Q: The target is the FAD assembly factor SdhE from Chromatiaceae: MSVACDEDRQLQRLRWQCRRGMLELDLLLAGFLEQGYGDLDEDARRQFERLLGYPDQVIHDWLMQQAVPADAALRDLVARVLAVVVPPSPPD

The starting design is a 71-residue minibinder: SEEALERRLRRLVALYAKSEGWSEDEAGRVLAERTERNIRRRADDPEYVRRRRRFYRTLLRVIRRIHAEQQ

In silico complex, binder last:
């Protein structure tokens, strides 16, 4: 089994973990997996995996700006997810 | 806050529409239909239903604003 096959299996597991059953969460999490996860270093990738381990409602509150993670590393990761998937609108 | 949620949802609807090649009205309706289904599927969980209904109410405001913008 090559390293590339192992990475493909890991990505498939992550895609499955990103499917929470709330469409807005699925869009944000899967969107980040597609658009931003590859650019993360190993520590930040571990923080994304850690994020996926939280209950759906906790993740929802963080991504919908209803709460902020107390942990600085997780807070930085959540900010990165939002910046990638829901960037600010450009000014005219 | 509800305003922050509404702003996030408005942008999410726009991005979803763009990714699917849909109008923003279509994207909003799909989100609403999915939220309704969540509520029906978890109707025996009062805390879940309460939170999803609050989200749904905000989403409906966003949909109404999108519809008005497209007139």
């Amino acid at each position: 089994m090559s390293v590339a096959c192992d990475e493909d299996r890991q990505l498939q597991r992550l895609r499955w973990q990103c499917r929470r059953g709330m469409l807005e969460l699925d869009l944000l999490l899967a969107g980040f997996l597609e658009q931003g996860y590859g650019d993360l270093d190993e520590d930040a990738r571990r923080q994304f995996e850690r994020l996926l381990g939280y209950p759906d409602q906790v993740i929802h509150d963080w991504l919908m700006q209803q709460a902020v993670p107390a942990d600085a590393a997780l807070r930085d990761l959540v900010a990165r997810v939002l910046a990638v998937v829901v960037p600010p609108s450009p000014p005219d | 806050s509800e305003e922050a949620l509404e702003r996030r949802l408005r942008r999410l609807v726009a991005l979803y529409a763009k990714s699917e090649g849909w109008s923003e009205d279509e994207a909003g309706r799909v989100l609403a239909e999915r939220t309704e289904r969540n509520i029906r599927r978890r109707a025996d969980d009062p805390e879940y239903v309460r939170r999803r209904r609050r989200f749904y109410r905000t989403l409906l405001r966003v949909i109404r604003r999108i519809h008005a913008e497209q007139q």

How does it sit?

A: All structures and outcomes here are computed predictions, with no binding measured. On binder helix 1, Leu5 and Arg8 meet target Met64, Leu12 and Tyr16 cover the patch around target Leu27, and Arg11 and Leu15 reach target Val86. Helix 2 lies against target Gly21, Leu23 and Glu24. On helix 3, Tyr48 touches target Met22, Phe55 meets target His60, and Arg51 and Arg52 form salt bridges with target Asp61 and Glu24, respectively.

Q: What's the verdict on changing binder alanine 14 to arginine?

A: Unfavorable: much weaker predicted binding. Neither residue keeps a steady target contact, but the pose shifts and contacts with target Gln66, Leu82 and Val86 are lost. The cause of the shift is unclear.

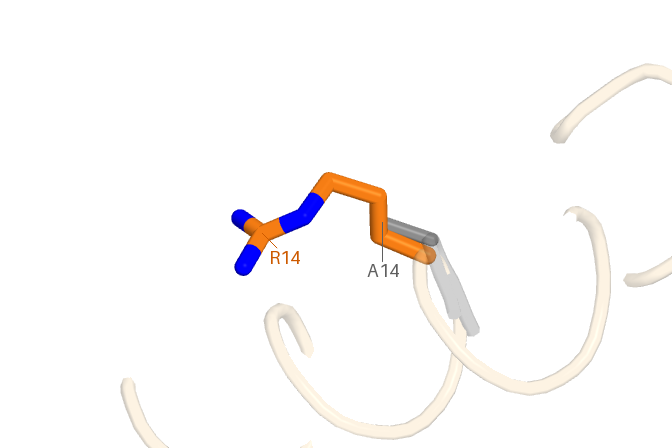
Alanine 14 (gray) to arginine (orange), with the old binder overlaid on the new pose and no target residue (otherwise blue) near enough to draw. These views use one predicted model apiece and draw its polar contacts as dashes; some don't hold up in repeat predictions, and the text doesn't count them.

Q: Would you expect arginine 8 to tyrosine to destabilize the complex?

A: No, predicted stability stays about the same, so the start remains the current lead. Tyrosine loses target Gln65 but keeps the hydrogen bond to the target's Leu63 backbone and the remaining packing.

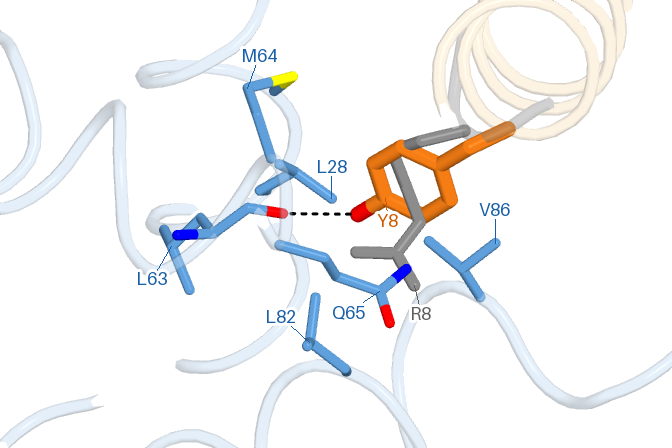
Arginine 8 to tyrosine, with target Leu63, Met64, Gln65, Leu82 and Val86.

Q: How does tyrosine 16 to glycine affect the favorability of binding?

A: It drops sharply in the model, which finds no reliable pose. The ring rests on target Leu23 and Leu27, and glycine presumably leaves them uncovered.

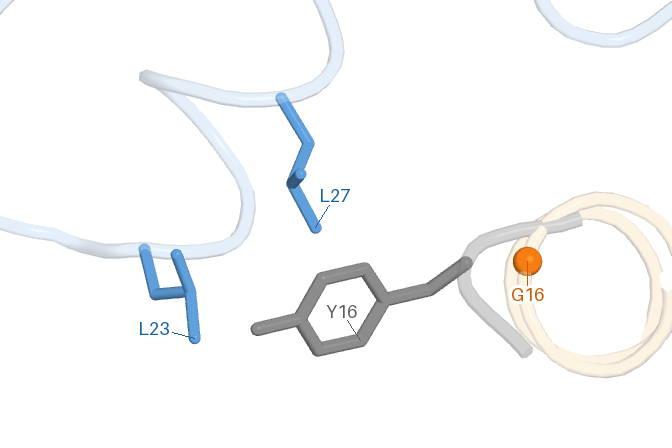
Tyrosine 16 to glycine, overlaid on the earlier pose beside target Leu23 and Leu27.

Q: Does the variant combining alanine 4 to proline, arginine 8 to valine and tryptophan 22 to tyrosine retain less affinity?

A: No, it is predicted to hold more, and becomes the current lead. Pro4 packs against target Gln65, which alanine only grazes. Val8 gives up arginine's hydrogen bonds but still touches target Met64 and Gln65, while position 22 stays off the interface. No substitution can be credited alone.

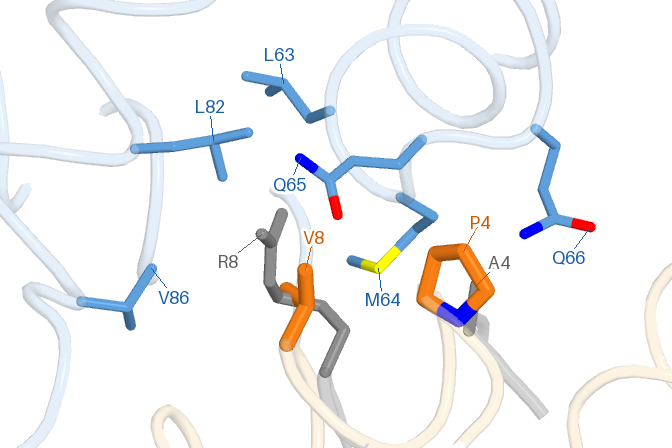
Arginine 8 to valine and alanine 4 to proline, with target Met64, Gln65 and Gln66.

Q: What's the verdict on proline 4 to tyrosine, valine 8 to glutamine and leucine 12 to tryptophan?

A: Much weaker predicted binding, with no dependable pose. Leu12 sits among target Glu24, Leu28 and Val86, where tryptophan may be too bulky, though disturbed packing at target Met64 and Gln65 could also matter.

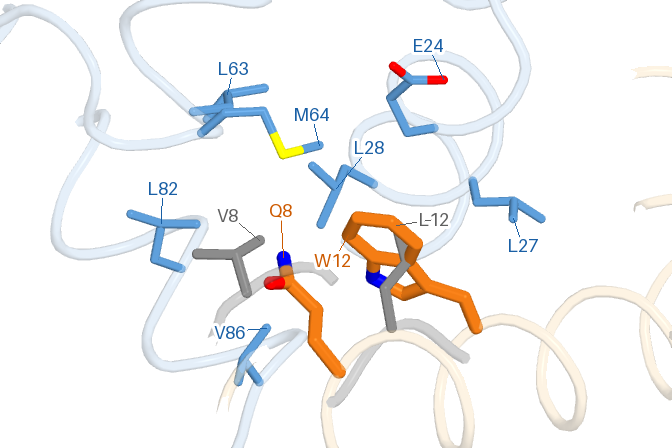
Leucine 12 to tryptophan and valine 8 to glutamine, with target Glu24, Leu28, Met64 and Val86.

Q: Would tyrosine 16 to arginine destabilize the complex?

A: Yes, severely in the prediction, and the binder's placement becomes uncertain. Arginine probably replaces the ring poorly against target Leu23 and Leu27.

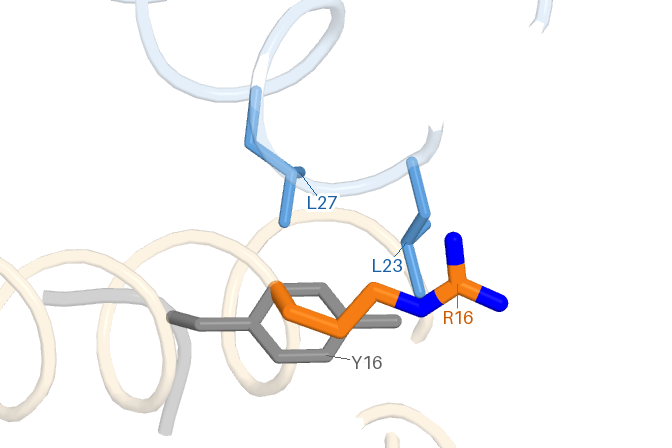
Tyrosine 16 to arginine, with target Leu23 and Leu27.

Q: How does binding respond to arginine 7 to glycine, tyrosine 16 to lysine and arginine 34 to asparagine?

A: Its computed favorability is essentially unaffected, so the lead stays. Gly7 loses a glancing touch on target Gln65, and Lys16 keeps target Leu27 but not Leu23. Asn34 still packs against target Leu23 and adds hydrogen bonds to the target backbone there and at Gly21, possibly compensating for the missing ring.

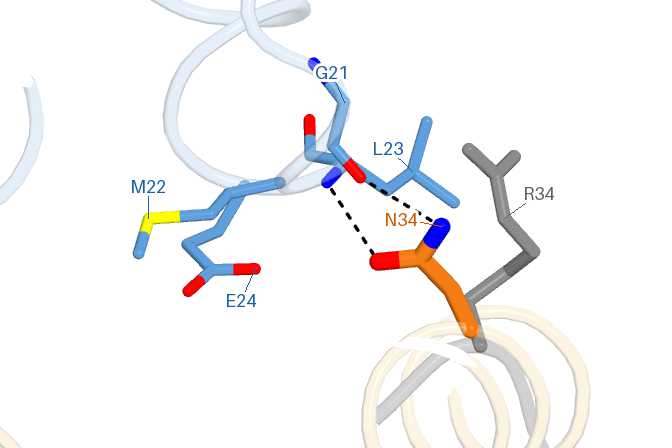
Arginine 34 to asparagine, with target Gly21 through Glu24.

Q: Does the tyrosine 16 to serine variant retain less affinity than the current lead?

A: Yes, far less is predicted, and no convincing pose emerges. Serine seems too short and polar to cover target Leu23 and Leu27.

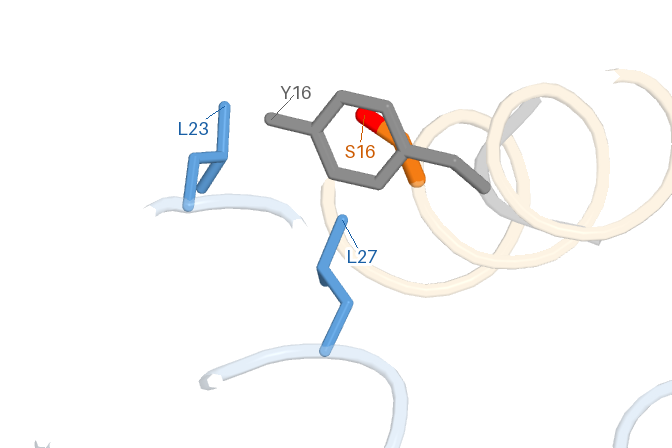
Tyrosine 16 to serine, with target Leu23 and Leu27.

Q: What's the verdict on alanine 14 to arginine in the current lead?

A: Indifferent: no real predicted change, and it is not kept. Neither residue steadily engages the target, so the contacts don't explain why this background tolerates it.

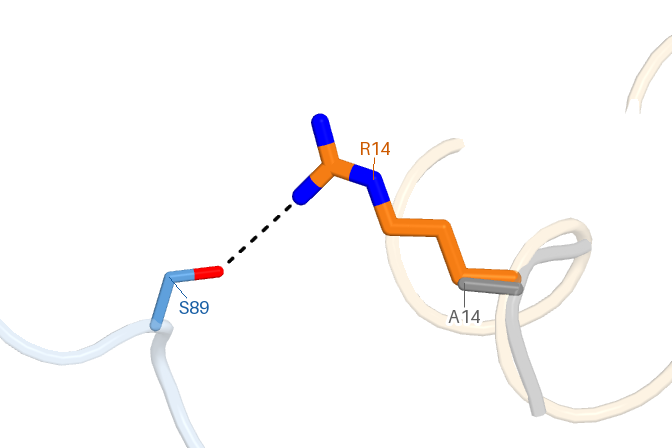
Alanine 14 to arginine, with target Ser89.

Q: Would leucine 5 to lysine, leucine 15 to methionine and arginine 54 to leucine destabilize the complex?

A: Yes, a large loss is expected. Met15 gains target Leu27, but Lys5 only brushes target Met64, where leucine packs, and Leu54 loses a faint touch on target Gln66. Binder Arg11 also leaves target Pro87 and Pro88. Poorer hydrophobic cover of that methionine is one possible cause.

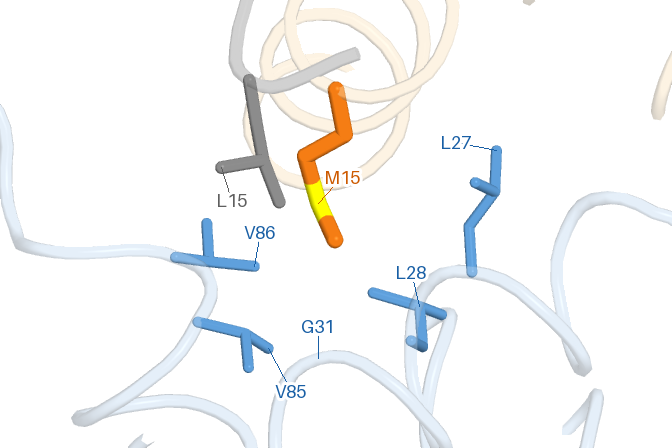
Leucine 15 to methionine, with target Leu27, Val85 and Val86.

Q: How does arginine 7 to leucine affect the favorability of binding?

A: It hardly moves in the model, and the lead stands. Arginine only skims target Gln65 and leucine makes no lasting contact, so little seems at stake.

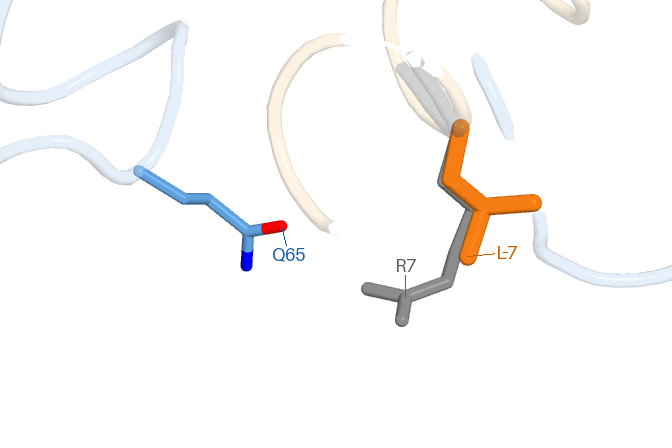
Arginine 7 to leucine, with target Gln65.

Q: Does the asparagine 38 to threonine variant retain less affinity?

A: Yes, far less by prediction. The hydrogen bond to the target's Gly21 backbone disappears, along with packing elsewhere on target Glu24, Val86 and Pro88. Threonine probably cannot reach a bond that helps position the binder.

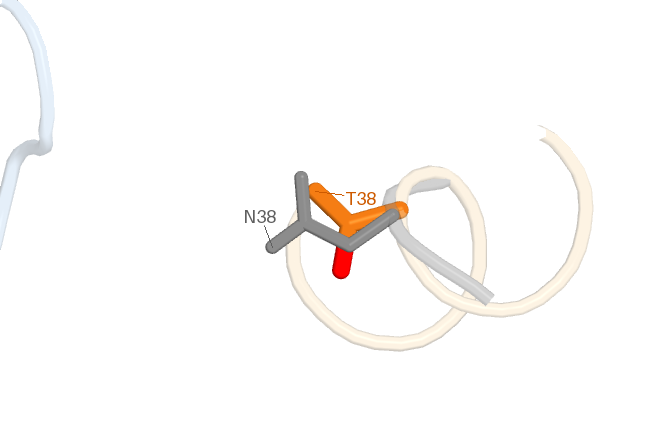
Asparagine 38 to threonine, with the old binder overlaid on the new pose and no target residue near enough to draw.

Q: What's the verdict on arginine 51 to glutamine?

A: Unfavorable: weaker predicted binding. The salt bridge with target Asp61 becomes a hydrogen bond, while glutamine keeps the packing on target Gln57 and bonds to its backbone. Lost charge might contribute, but these contacts don't settle it.

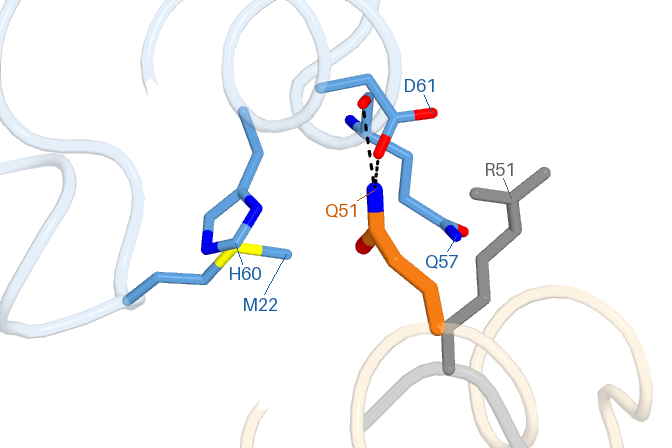
Arginine 51 to glutamine, with target Gln57 and Asp61.

Q: Would leucine 15 to arginine destabilize the complex?

A: No, it is predicted to be stabilized, and this variant becomes the current lead. Leucine scarcely reaches target Val85 and Val86. Arginine packs against target Val85 and hydrogen bonds to its backbone and to target Gln35, suggesting that a long chain with a polar tip suits this spot.

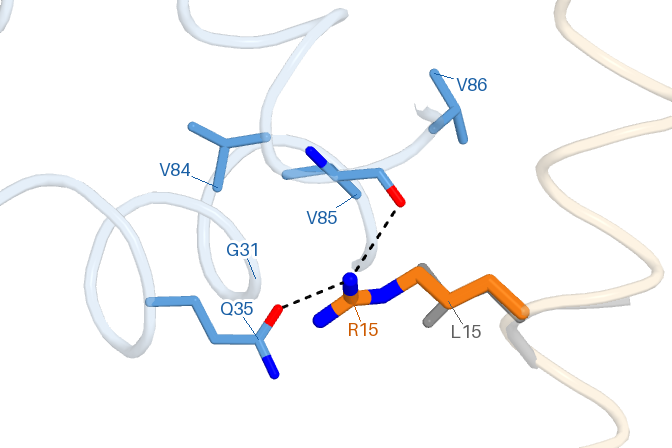
Leucine 15 to arginine, with target Gln35, Val85 and Val86.

Q: How does binding respond to arginine 15 to tyrosine, alanine 32 to glycine and arginine 51 to lysine?

A: Its modelled favorability is about the same, so the lead stays. Tyr15 loses the backbone bond but still bonds to target Gln35 and touches target Val85. Lys51 preserves the salt bridge with target Asp61, and position 32 remains off the interface.

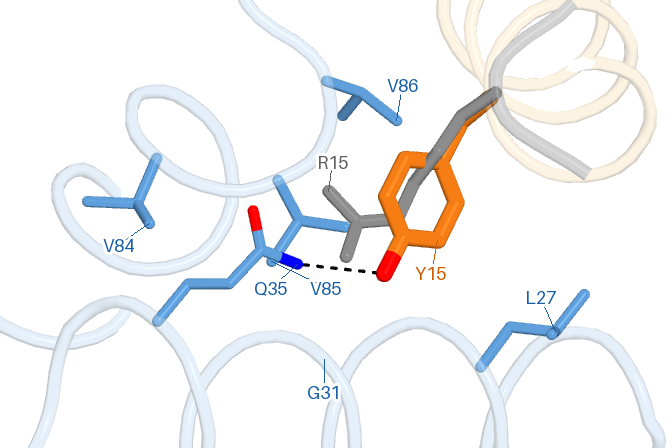
Arginine 15 to tyrosine, with target Gln35 and Val85.

Q: Does the variant with arginine 11 to methionine, arginine 15 to asparagine and arginine 34 to leucine retain less affinity?

A: Yes, predicted affinity falls steeply. Met11 loses target Pro88, Asn15 keeps only the bond to the target's Val85 backbone, and Leu34 hardly reaches target Leu23. Binder Asn38 also loses its bond to target Gly21, so the blame may be shared.

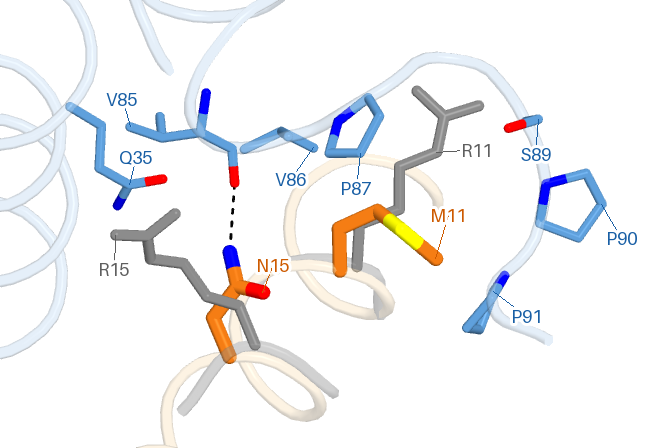
Arginine 11 to methionine and arginine 15 to asparagine, with target Gln35, Val85 and Val86.

Q: What's the verdict on phenylalanine 55 to histidine?

A: Weaker predicted binding. Histidine keeps the packing against target Glu24 and His60 and adds hydrogen bonds to both, but these may not repay the cost of taking a polar ring out of water.

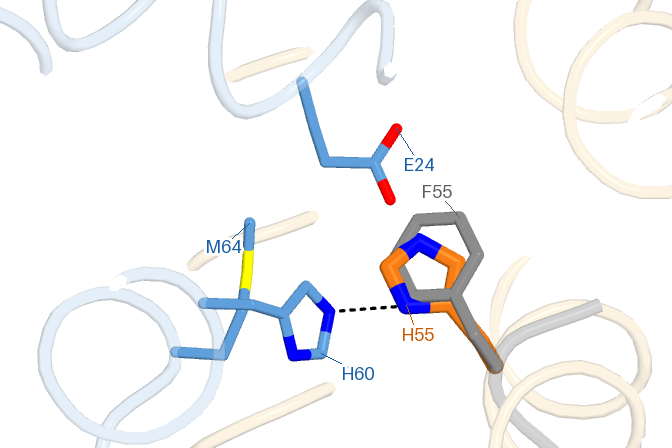
Phenylalanine 55 to histidine, with target Glu24, His60 and Met64.

Q: Would arginine 51 to valine destabilize the complex?

A: No, computed stability is about level, and the lead stands. Valine retains packing on target Gln57 without the salt bridge to target Asp61, so lost charge alone cannot explain glutamine's result.

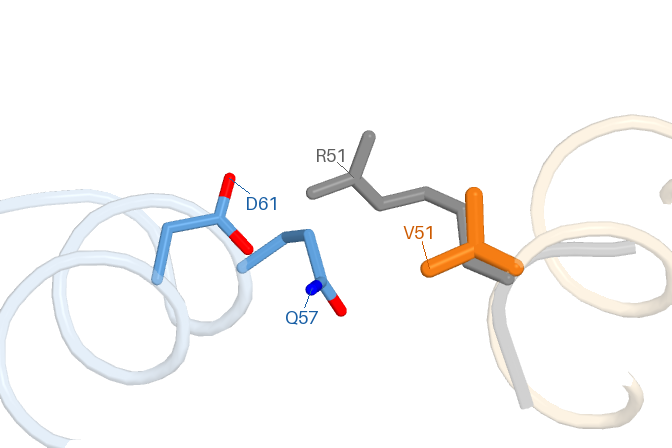
Arginine 51 to valine, with target Gln57 and Asp61.

Q: Which design comes out best?

A: The one carrying alanine 4 to proline, arginine 8 to valine, leucine 15 to arginine and tryptophan 22 to tyrosine. It has a confidently modelled interface and is predicted to bind far better than the start: SEEPLERVLRRLVARYAKSEGYSEDEAGRVLAERTERNIRRRADDPEYVRRRRRFYRTLLRVIRRIHAEQQ

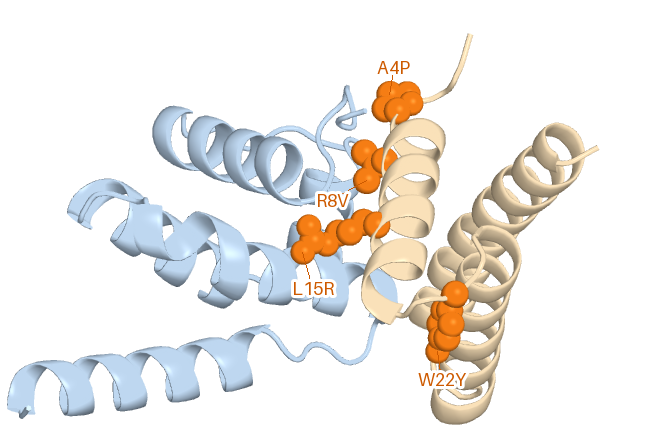
The final complex, with the target pale blue, the binder pale orange and the substituted side chains as orange spheres.

Q: What does this target want from a binder?

A: The predictions favor hydrophobic cover of target Leu23, Leu27, Leu28 and Met64, supplied by binder Leu5, Val8, Leu12, Tyr16 and Leu31, plus a nonpolar ring at position 55. Around that core, they favor Asn38 bonding to the target's Gly21 backbone and a long hydrogen bond donor at 15 reaching target Gln35. Position 51 accepts arginine, lysine or valine. Binder Arg11 changes only alongside other residues, and Tyr48 and Arg52 never do, so their needs remain open.

The predictions disfavor threonine at 38, glutamine at 51, histidine at 55, and glycine, serine or arginine at 16, where lysine is tolerated in one combined variant. Extra hydrogen bonds alone do not ensure better predicted binding.